Scientist: The target is a DUF4180 domain-containing protein from Pelagibacterium: MRHVSIGGQVIVVVDDNGLQLNDEQGALDLLGEIYGSEAEWVAIPVSRLAPDFFELRNRKAGGFFQKLTNYRMKALIVGDISEHLANSKALQDFVRECNRGGSFRFLNCLSELAGSATSP

The starting nanobody, numbered sequentially, is: QVQLQESGGGLVQPGGSLRLSCAASGTTEVLGLLGWYRQAPGKERELVASILSGGLADYAESVEGRFTISRDNVKNTLYLQMNSLKPEDTAMYYCRDYKRKSWGQGTQVTVSS

Predicted complex (target, then binder):
Amino acid sequence: MRHVSIGGQVIVVVDDNGLQLNDEQGALDLLGEIYGSEAEWVAIPVSRLAPDFFELRNRKAGGFFQKLTNYRMKALIVGDISEHLANSKALQDFVRECNRGGSFRFLNCLSELAGSATSP
Amino acid sequence: QVQLQESGGGLVQPGGSLRLSCAASGTTEVLGLLGWYRQAPGKERELVASILSGGLADYAESVEGRFTISRDNVKNTLYLQMNSLKPEDTAMYYCRDYKRKSWGQGTQVTVSS
């Protein structure tokens, strides 16, 4: 894993390749993977998420984010999910609520943070 | 290379208590996130509780308030104090080291009158 600093925040960035992170268990696996990091934010490439992660009815995303919340870990989901968004209004609403809430944020790329005056 | 060995299981009456231990060997490093899981016959293995090296813990709803997870980072030992035990707590209990994806062999807990 590597660390970057953007907007005064230290972010631990997980590799694009690795085990798929898909639910509550995936969140625990992620927390194990980044052990030793002092960062409050983890950047998770979309390539690390299970193909059905964004099908909200299966509750995988909800369980994943709840577990991260319980351990006070904030997350950036980084990558293009436009096809998932086009096919699901529930996902559009979910992403909007996450981006408003301050703990989870969806970005196309990490460089989007450099264009913001606020924390991730 | 990390090996996990659970102990402390047994037969107990409803309302009773047990304390499980999980000893880690094969490393001198403080382990990261650790957890307890359980598996009843015919059911999938389920998370019971997990704990960071600094002591922050999280619990399944079914055990919150009755079970307490703790750890000794000097001994690399994980504990589960189980109080107010119920028949539905009957299961094989396993510990997990998430970073190394290691499991112990399990210890049986049976709650029966």
């Amino acid at each position: 894993m590597r660390h970057v600093s953007i907007g005064g925040q230290v972010i631990v960035v997980v590799d694009d390749n690795g085990l798929q992170l898909n639910d509550e268990q995936g969140a625990l696996d992620l927390l194990g993977e980044i052990y030793g990091s002092e960062a409050e934010w983890v950047a998770i490439p979309v390539s690390r998420l299970a193909p059905d992660f964004f099908e909200l009815r299966n509750r995988k995303a909800g369980g994943f984010f709840q577990k991260l919340t319980n351990y006070r870990m904030k997350a950036l989901i980084v990558g293009d999910i436009s096809e998932h968004l086009a096919n699901s209004k529930a996902l559009q609403d979910f992403v909007r609520e996450c981006n408003r809430g301050g703990s989870f944020r969806f970005l196309n790329c990490l460089s989007e943070l450099a264009g913001s005056a606020t924390s991730p | 290379q990390v090996q996990l060995q659970e102990s402390g299981g047994g037969l107990v009456q409803p309302g009773g208590s047990l304390r499980l231990s999980c000893a880690a060997s094969g490393t001198t490093e403080v382990l990261g996130l650790l957890g307890w899981y359980r598996q009843a016959p015919g059911k999938e293995r389920e998370l019971v509780a997990s704990i960071l090296s600094g002591g922050l813990a999280d619990y399944a709803e079914s055990v919150e308030g009755r079970f307490t997870i703790s750890r000794d980072n000097v001994k690399n030992t994980l504990y589960l104090q189980m109080n107010s035990l119920k028949p539905e707590d009957t299961a094989m209990y396993y510990c997990r080291d998430y970073k190394r994806k290691s499991w112990g062999q399990g210890t049986q807990v049976t709650v029966s009158s």

Colleague: All structures and binding outcomes here are computed, not measured.

Scientist: The first variant is Leu33Ile + Tyr98His. In CDR1, Leu33 touches target Leu28, Leu31 and Tyr71; in CDR3, Tyr98 touches Leu28. What happens?

Colleague: It is predicted to improve binding and becomes the best design so far. Ile33 loses target Tyr71, while His98 keeps Leu28 and hydrogen-bonds to Asp29. Histidine may suit this partly acidic patch, though neither mutation is isolated.

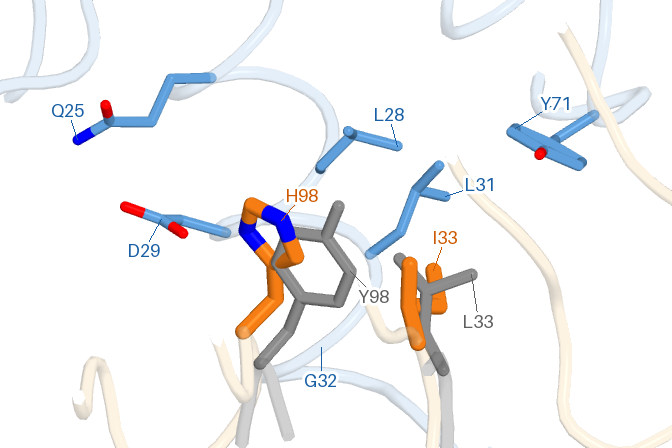
Leu33Ile + Tyr98His near target Leu28, Asp29 and Leu31, with old side chains gray, new ones orange and target residues blue. In every panel, a dashed line is a polar contact in that particular model; the description keeps to bonds found in a majority of the models.

Scientist: What about Leu52Ile + Leu56Ile? Both CDR2 leucines rest against target Tyr71.

Colleague: The pair is predicted to be neutral and is not kept. Both isoleucines still reach Tyr71, so similar hydrophobic shapes apparently serve equally well.

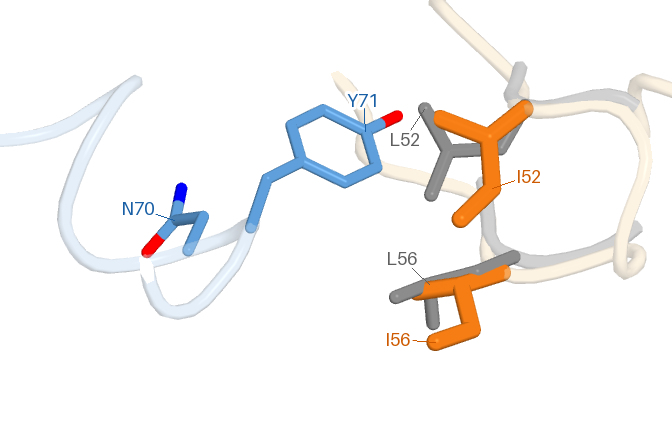
Leu52Ile + Leu56Ile beside target Asn70 and Tyr71.

Scientist: And Ile33Phe, where isoleucine touches target Leu28 and Leu31?

Colleague: It ranks far lower. The ring adds target Gly32 and Tyr71, but binder Leu47, Ser50 and Arg96 lose contacts. Its bulk probably displaces neighbouring parts of the interface.

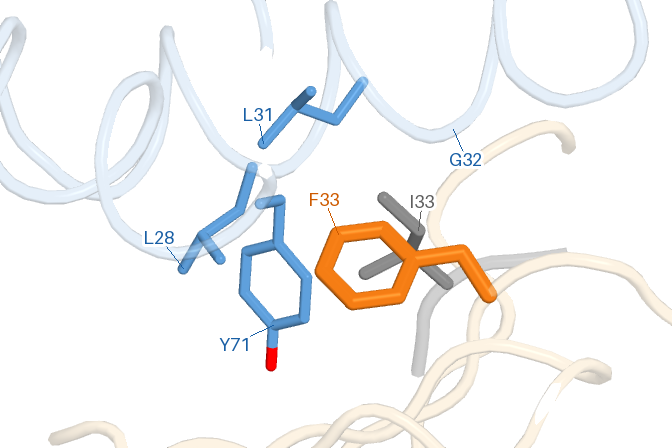
Ile33Phe among target Leu28, Leu31, Gly32 and Tyr71.

Scientist: His98 touches target Leu28 and hydrogen-bonds to Asp29. How does His98Phe fare?

Colleague: It is predicted to impair binding. Phenylalanine keeps Leu28 but loses Asp29. Its ring has no hydrogen-bond donor for that carboxylate, which likely explains the cost.

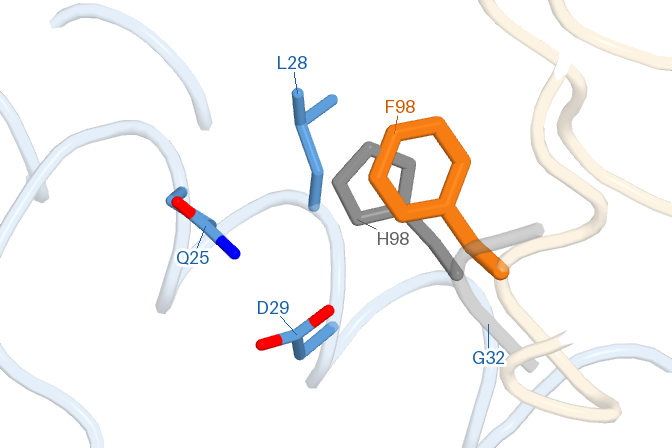
His98Phe beside target Leu28 and Asp29.

Scientist: Take Leu52Phe + Asp58Glu in CDR2. Both original residues touch target Tyr71; Asp58 also forms a salt bridge with Lys67 and hydrogen-bonds to Asn70.

Colleague: That is predicted to be strongly deleterious. Phe52 adds target Tyr35, while Glu58 keeps Lys67 and Asn70 but loses Tyr71. Either larger side chain could disturb the fit around Tyr71.

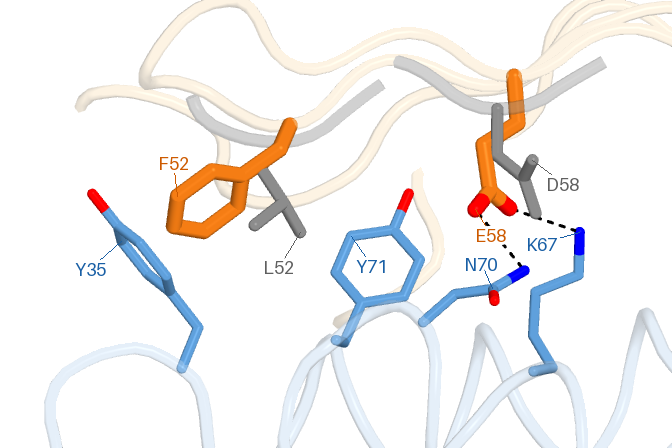
Leu52Phe + Asp58Glu with target Tyr35, Lys67, Asn70 and Tyr71.

Scientist: What of Leu52Tyr + His98Gln? The leucine meets target Tyr71, the histidine Leu28 and Asp29.

Colleague: This variant is inferior by the score. Tyr52 adds target Tyr35, and Gln98 hydrogen-bonds to Gln25 instead of Asp29. That may be a poor trade, though the new tyrosine could also contribute.

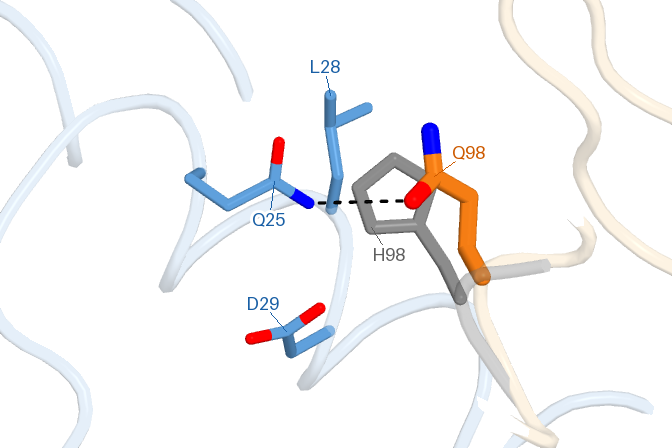
His98Gln near target Gln25, Leu28 and Asp29.

Scientist: Does Leu56Met matter, given that leucine's contact with target Tyr71?

Colleague: It ranks about the same, so leucine stays. Methionine maintains the contact, suggesting that the exact shape matters little here.

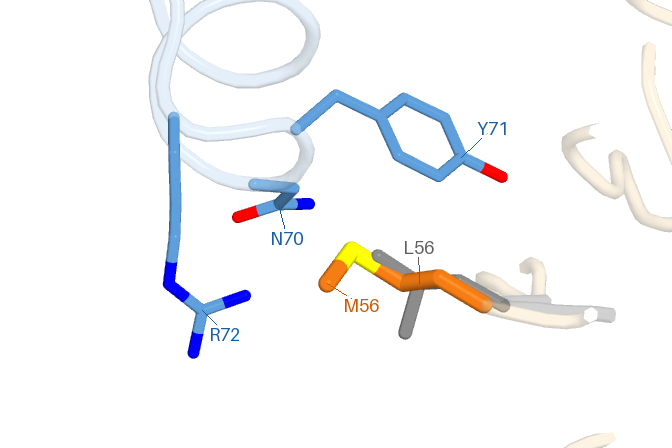
Leu56Met beside target Asn70, Tyr71 and Arg72.

Scientist: In CDR3, Lys101 touches target Leu19 and Asp29 and forms a salt bridge with Glu33. What does Lys101Leu do?

Colleague: It is predicted to boost binding and is carried forward. Leucine gives up the salt bridge but keeps Leu19 and Asp29. A hydrophobic neighbour for Leu19 may be worth more than a charge pair that competes with water.

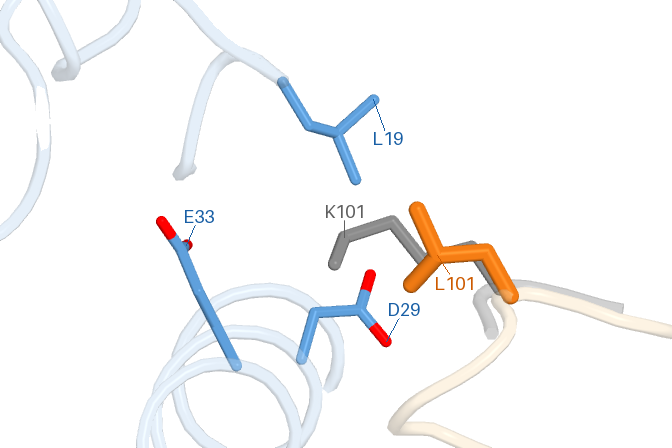
Lys101Leu with target Leu19, Asp29 and Glu33.

Scientist: And Gly32Asp in the binder's CDR1, where glycine only grazes target Tyr35?

Colleague: Predicted binding is essentially unchanged, and glycine stays. Aspartate leans against Tyr35 as binder Ser53 stops doing so, perhaps an even exchange.

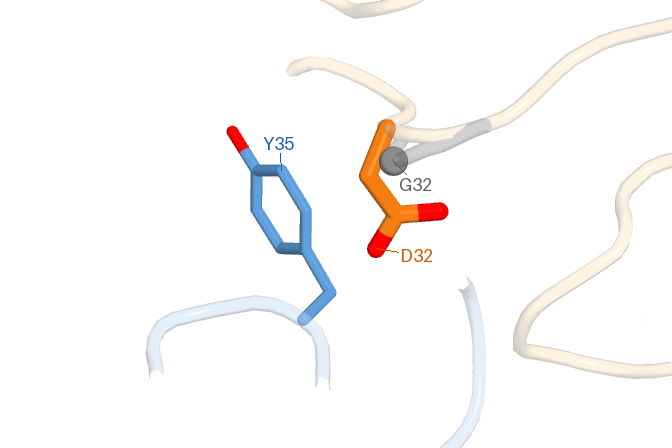
Binder Gly32Asp beside target Tyr35.

Scientist: Consider Ile51Val + Leu52Lys in CDR2. Ile51 has a backbone hydrogen bond to target Tyr71, which Leu52 also touches.

Colleague: It ranks far below the best design so far. The nanobody cannot be placed reliably, so there are no new contacts to interpret. A positive charge at 52 might be unwelcome, but that is conjecture.

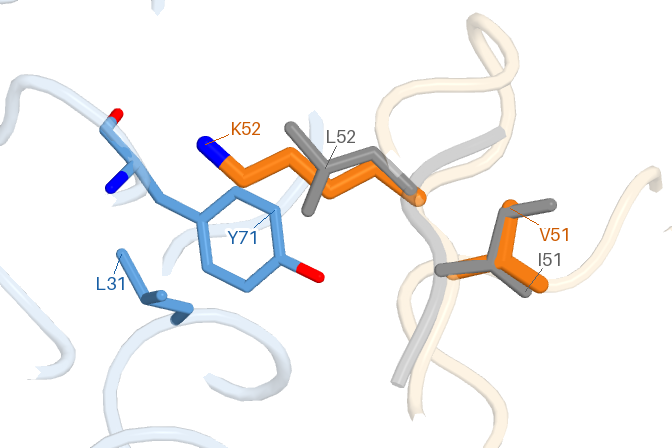
Ile51Val + Leu52Lys laid onto the earlier design's pose, near target Leu31 and Tyr71.

Scientist: How about Ile51Met + Ala57Ile? Ile51 makes that backbone bond, and Ala57, also in CDR2, just brushes target Tyr71.

Colleague: Together they are predicted to diminish binding. Both new residues scarcely reach Tyr71, and the bond disappears, possibly because the backbone shifts.

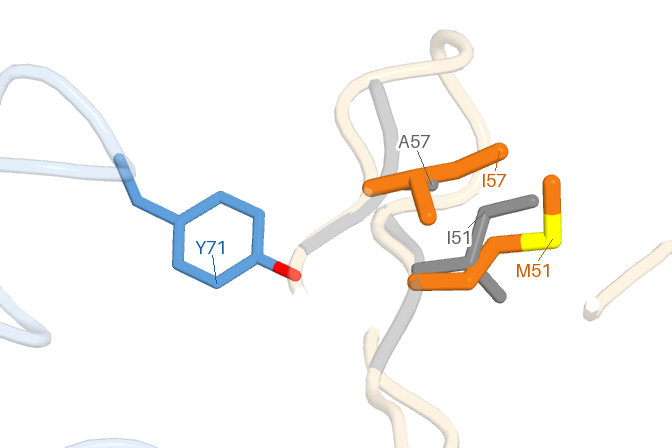
Ile51Met + Ala57Ile around target Tyr71.

Scientist: And Ala57Ser + His98Tyr? The alanine skims target Tyr71, while the histidine engages Leu28 and Asp29.

Colleague: That variant is far inferior by the score. Ser57 remains peripheral; Tyr98 touches both of histidine's partners without the Asp29 hydrogen bond, and binder Ser53 loses its bond to target Tyr35. Those losses plausibly contribute, although serine's share is unknown.

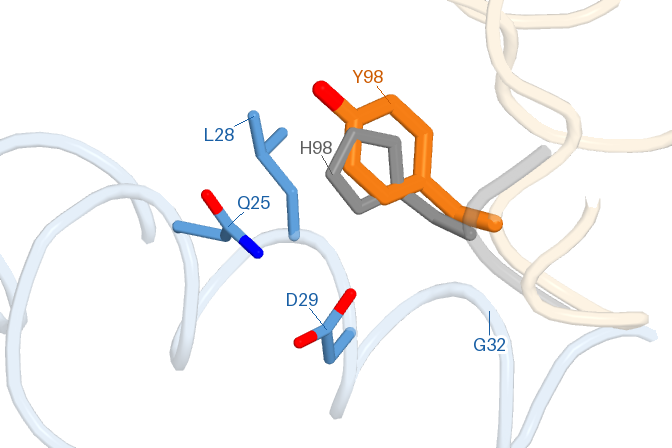
His98Tyr beside target Leu28 and Asp29.

Scientist: What about Ile51Asn + Leu56Gln? Both original residues now make backbone hydrogen bonds to target Tyr71, and Leu56 lies against it.

Colleague: The combination is predicted to be neutral and is set aside. Asn51 preserves its bond; Gln56 touches target Tyr71 and bonds to Asn70's backbone. Polar side chains seem tolerable while those contacts persist.

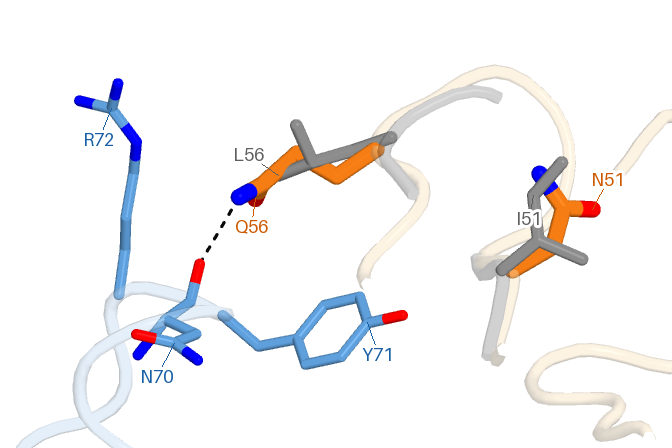
Ile51Asn + Leu56Gln near target Asn70, Tyr71 and Arg72.

Scientist: Take Ser50Asn + Leu52Val. In CDR2, Ser50 touches target Leu28 and hydrogen-bonds to Tyr71, which the leucine also contacts.

Colleague: It ranks lower. Asn50 bonds to target Lys67 and Tyr71, and Val52 adds Tyr35, but binder positions 50 and 58 lose their packing and backbone bonds with Tyr71. The smaller serine may let that ring sit more snugly.

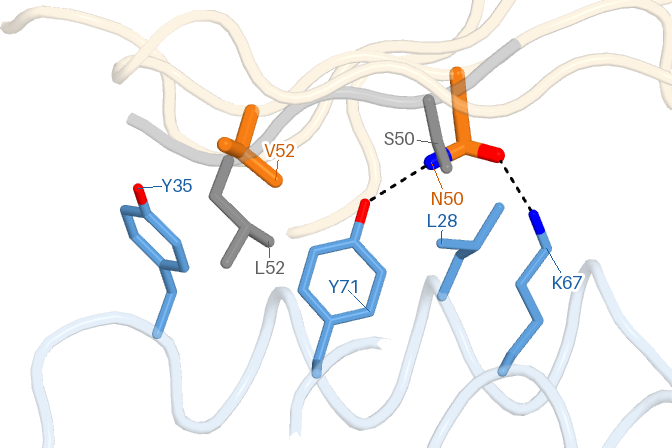
Ser50Asn + Leu52Val with target Leu28, Tyr35, Lys67 and Tyr71.

Scientist: How does Leu52Asp + Lys99Val fare? Leu52 meets target Tyr71; Lys99, in CDR3, lies against target Gly32 and Tyr35.

Colleague: It is predicted to be beneficial and becomes the best design so far. Both positions keep their partners, and binder Ile33 gains target Tyr71, although binder Ser53 and Asp58 lose hydrogen bonds. Compact valine may suit the glycine and tyrosine surface, but the contacts do not clearly explain the gain.

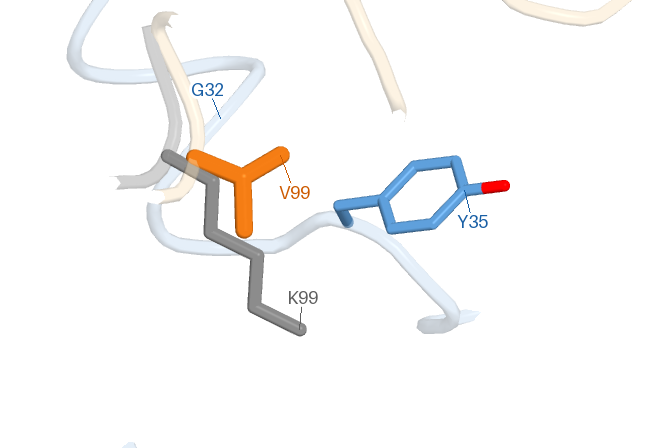
Lys99Val beside target Gly32 and Tyr35.

Scientist: And His98Tyr + Leu101Lys? The histidine touches target Leu28 and Asp29, the leucine Leu19 and Asp29.

Colleague: Restoring these starting residues is predicted to impair binding. Tyr98 lacks the hydrogen bond to target Asp29, and Lys101 retains only Leu19. Poorer engagement of Asp29 is a plausible cause.

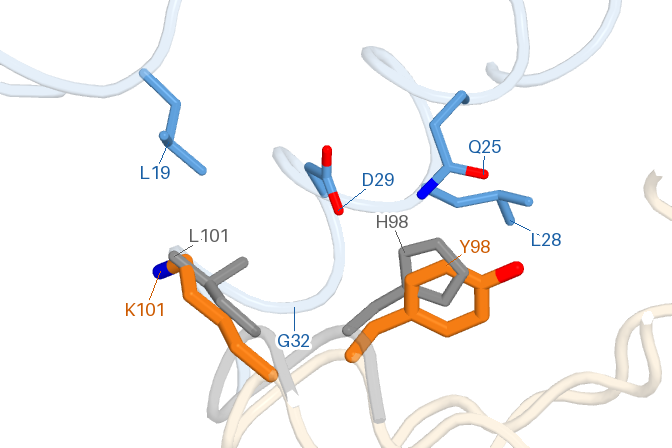
His98Tyr + Leu101Lys near target Leu19, Leu28 and Asp29.

Scientist: What of Ile33Leu + Val99Lys? Ile33 contacts target Leu28, Leu31 and Tyr71, and Val99 covers target Gly32 and Tyr35.

Colleague: This pair ranks lower. Leu33 keeps the same partners, whereas Lys99 loses Tyr35. That hints at a preference for valine without excluding a shape effect at 33.

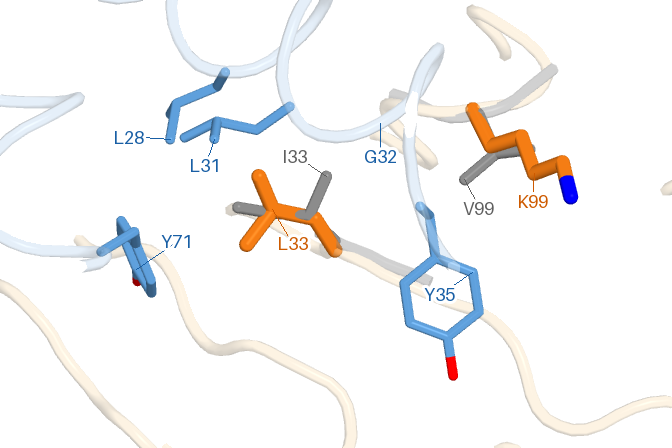
Ile33Leu + Val99Lys with target Leu28, Leu31, Gly32, Tyr35 and Tyr71.

Scientist: And His98Phe + Val99Lys, where histidine meets target Leu28 and Asp29, and valine meets target Gly32 and Tyr35?

Colleague: It is predicted to diminish binding sharply. Phe98 keeps only target Leu28, and Lys99 only Gly32. Losing Asp29 and Tyr35 together probably loosens CDR3's hold.

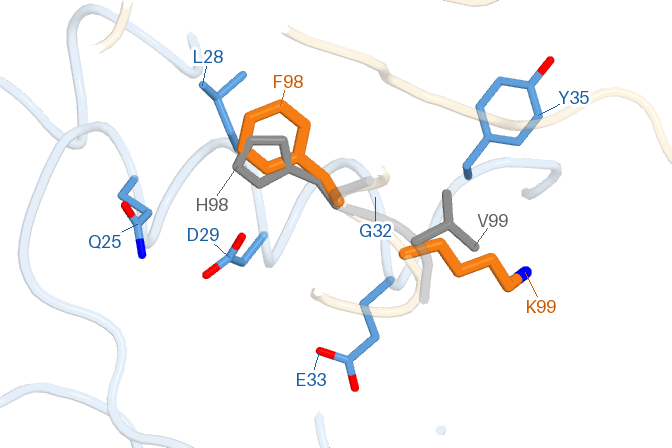
His98Phe + Val99Lys near target Leu28, Asp29, Gly32 and Tyr35.

Scientist: Which design is best overall?

Colleague: The one carrying Leu33Ile + Leu52Asp + Tyr98His + Lys99Val + Lys101Leu. It ranks far higher than the start, with a confidently predicted interface: QVQLQESGGGLVQPGGSLRLSCAASGTTEVLGILGWYRQAPGKERELVASIDSGGLADYAESVEGRFTISRDNVKNTLYLQMNSLKPEDTAMYYCRDHVRLSWGQGTQVTVSS

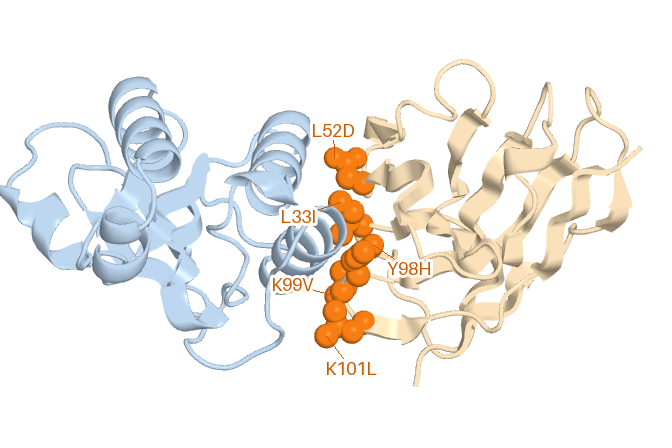
The final complex, with the target pale blue, the binder pale orange and side chains that differ from the start as orange spheres.

Scientist: What does this target want from a binder?

Colleague: The predictions favor modestly sized hydrophobic side chains alongside well-placed polar ones. Ile33 covers target Leu28, Leu31 and Tyr71, Val99 meets target Gly32 and Tyr35, and Leu101 meets target Leu19. His98 and Arg96 give target Asp29 a hydrogen bond and a salt bridge, while framework Tyr37, Leu47 and Trp103 add contacts along the same helix.

Around target Tyr71, they favor small Ser50, a backbone bond from position 51, and short, acidic Asp58, which also pairs with target Lys67. Binder position 56 is tolerant. The evidence for binder positions 50, 51, 52, 58 and 99 comes only from paired mutations, so those preferences are less certain.

In the binder, the predictions argue against phenylalanine at 33, lysine at 101 and replacements at 98 that lose the bond to target Asp29. More tentatively, they disfavor lysine at 99 and aromatic residues or lysine at 52.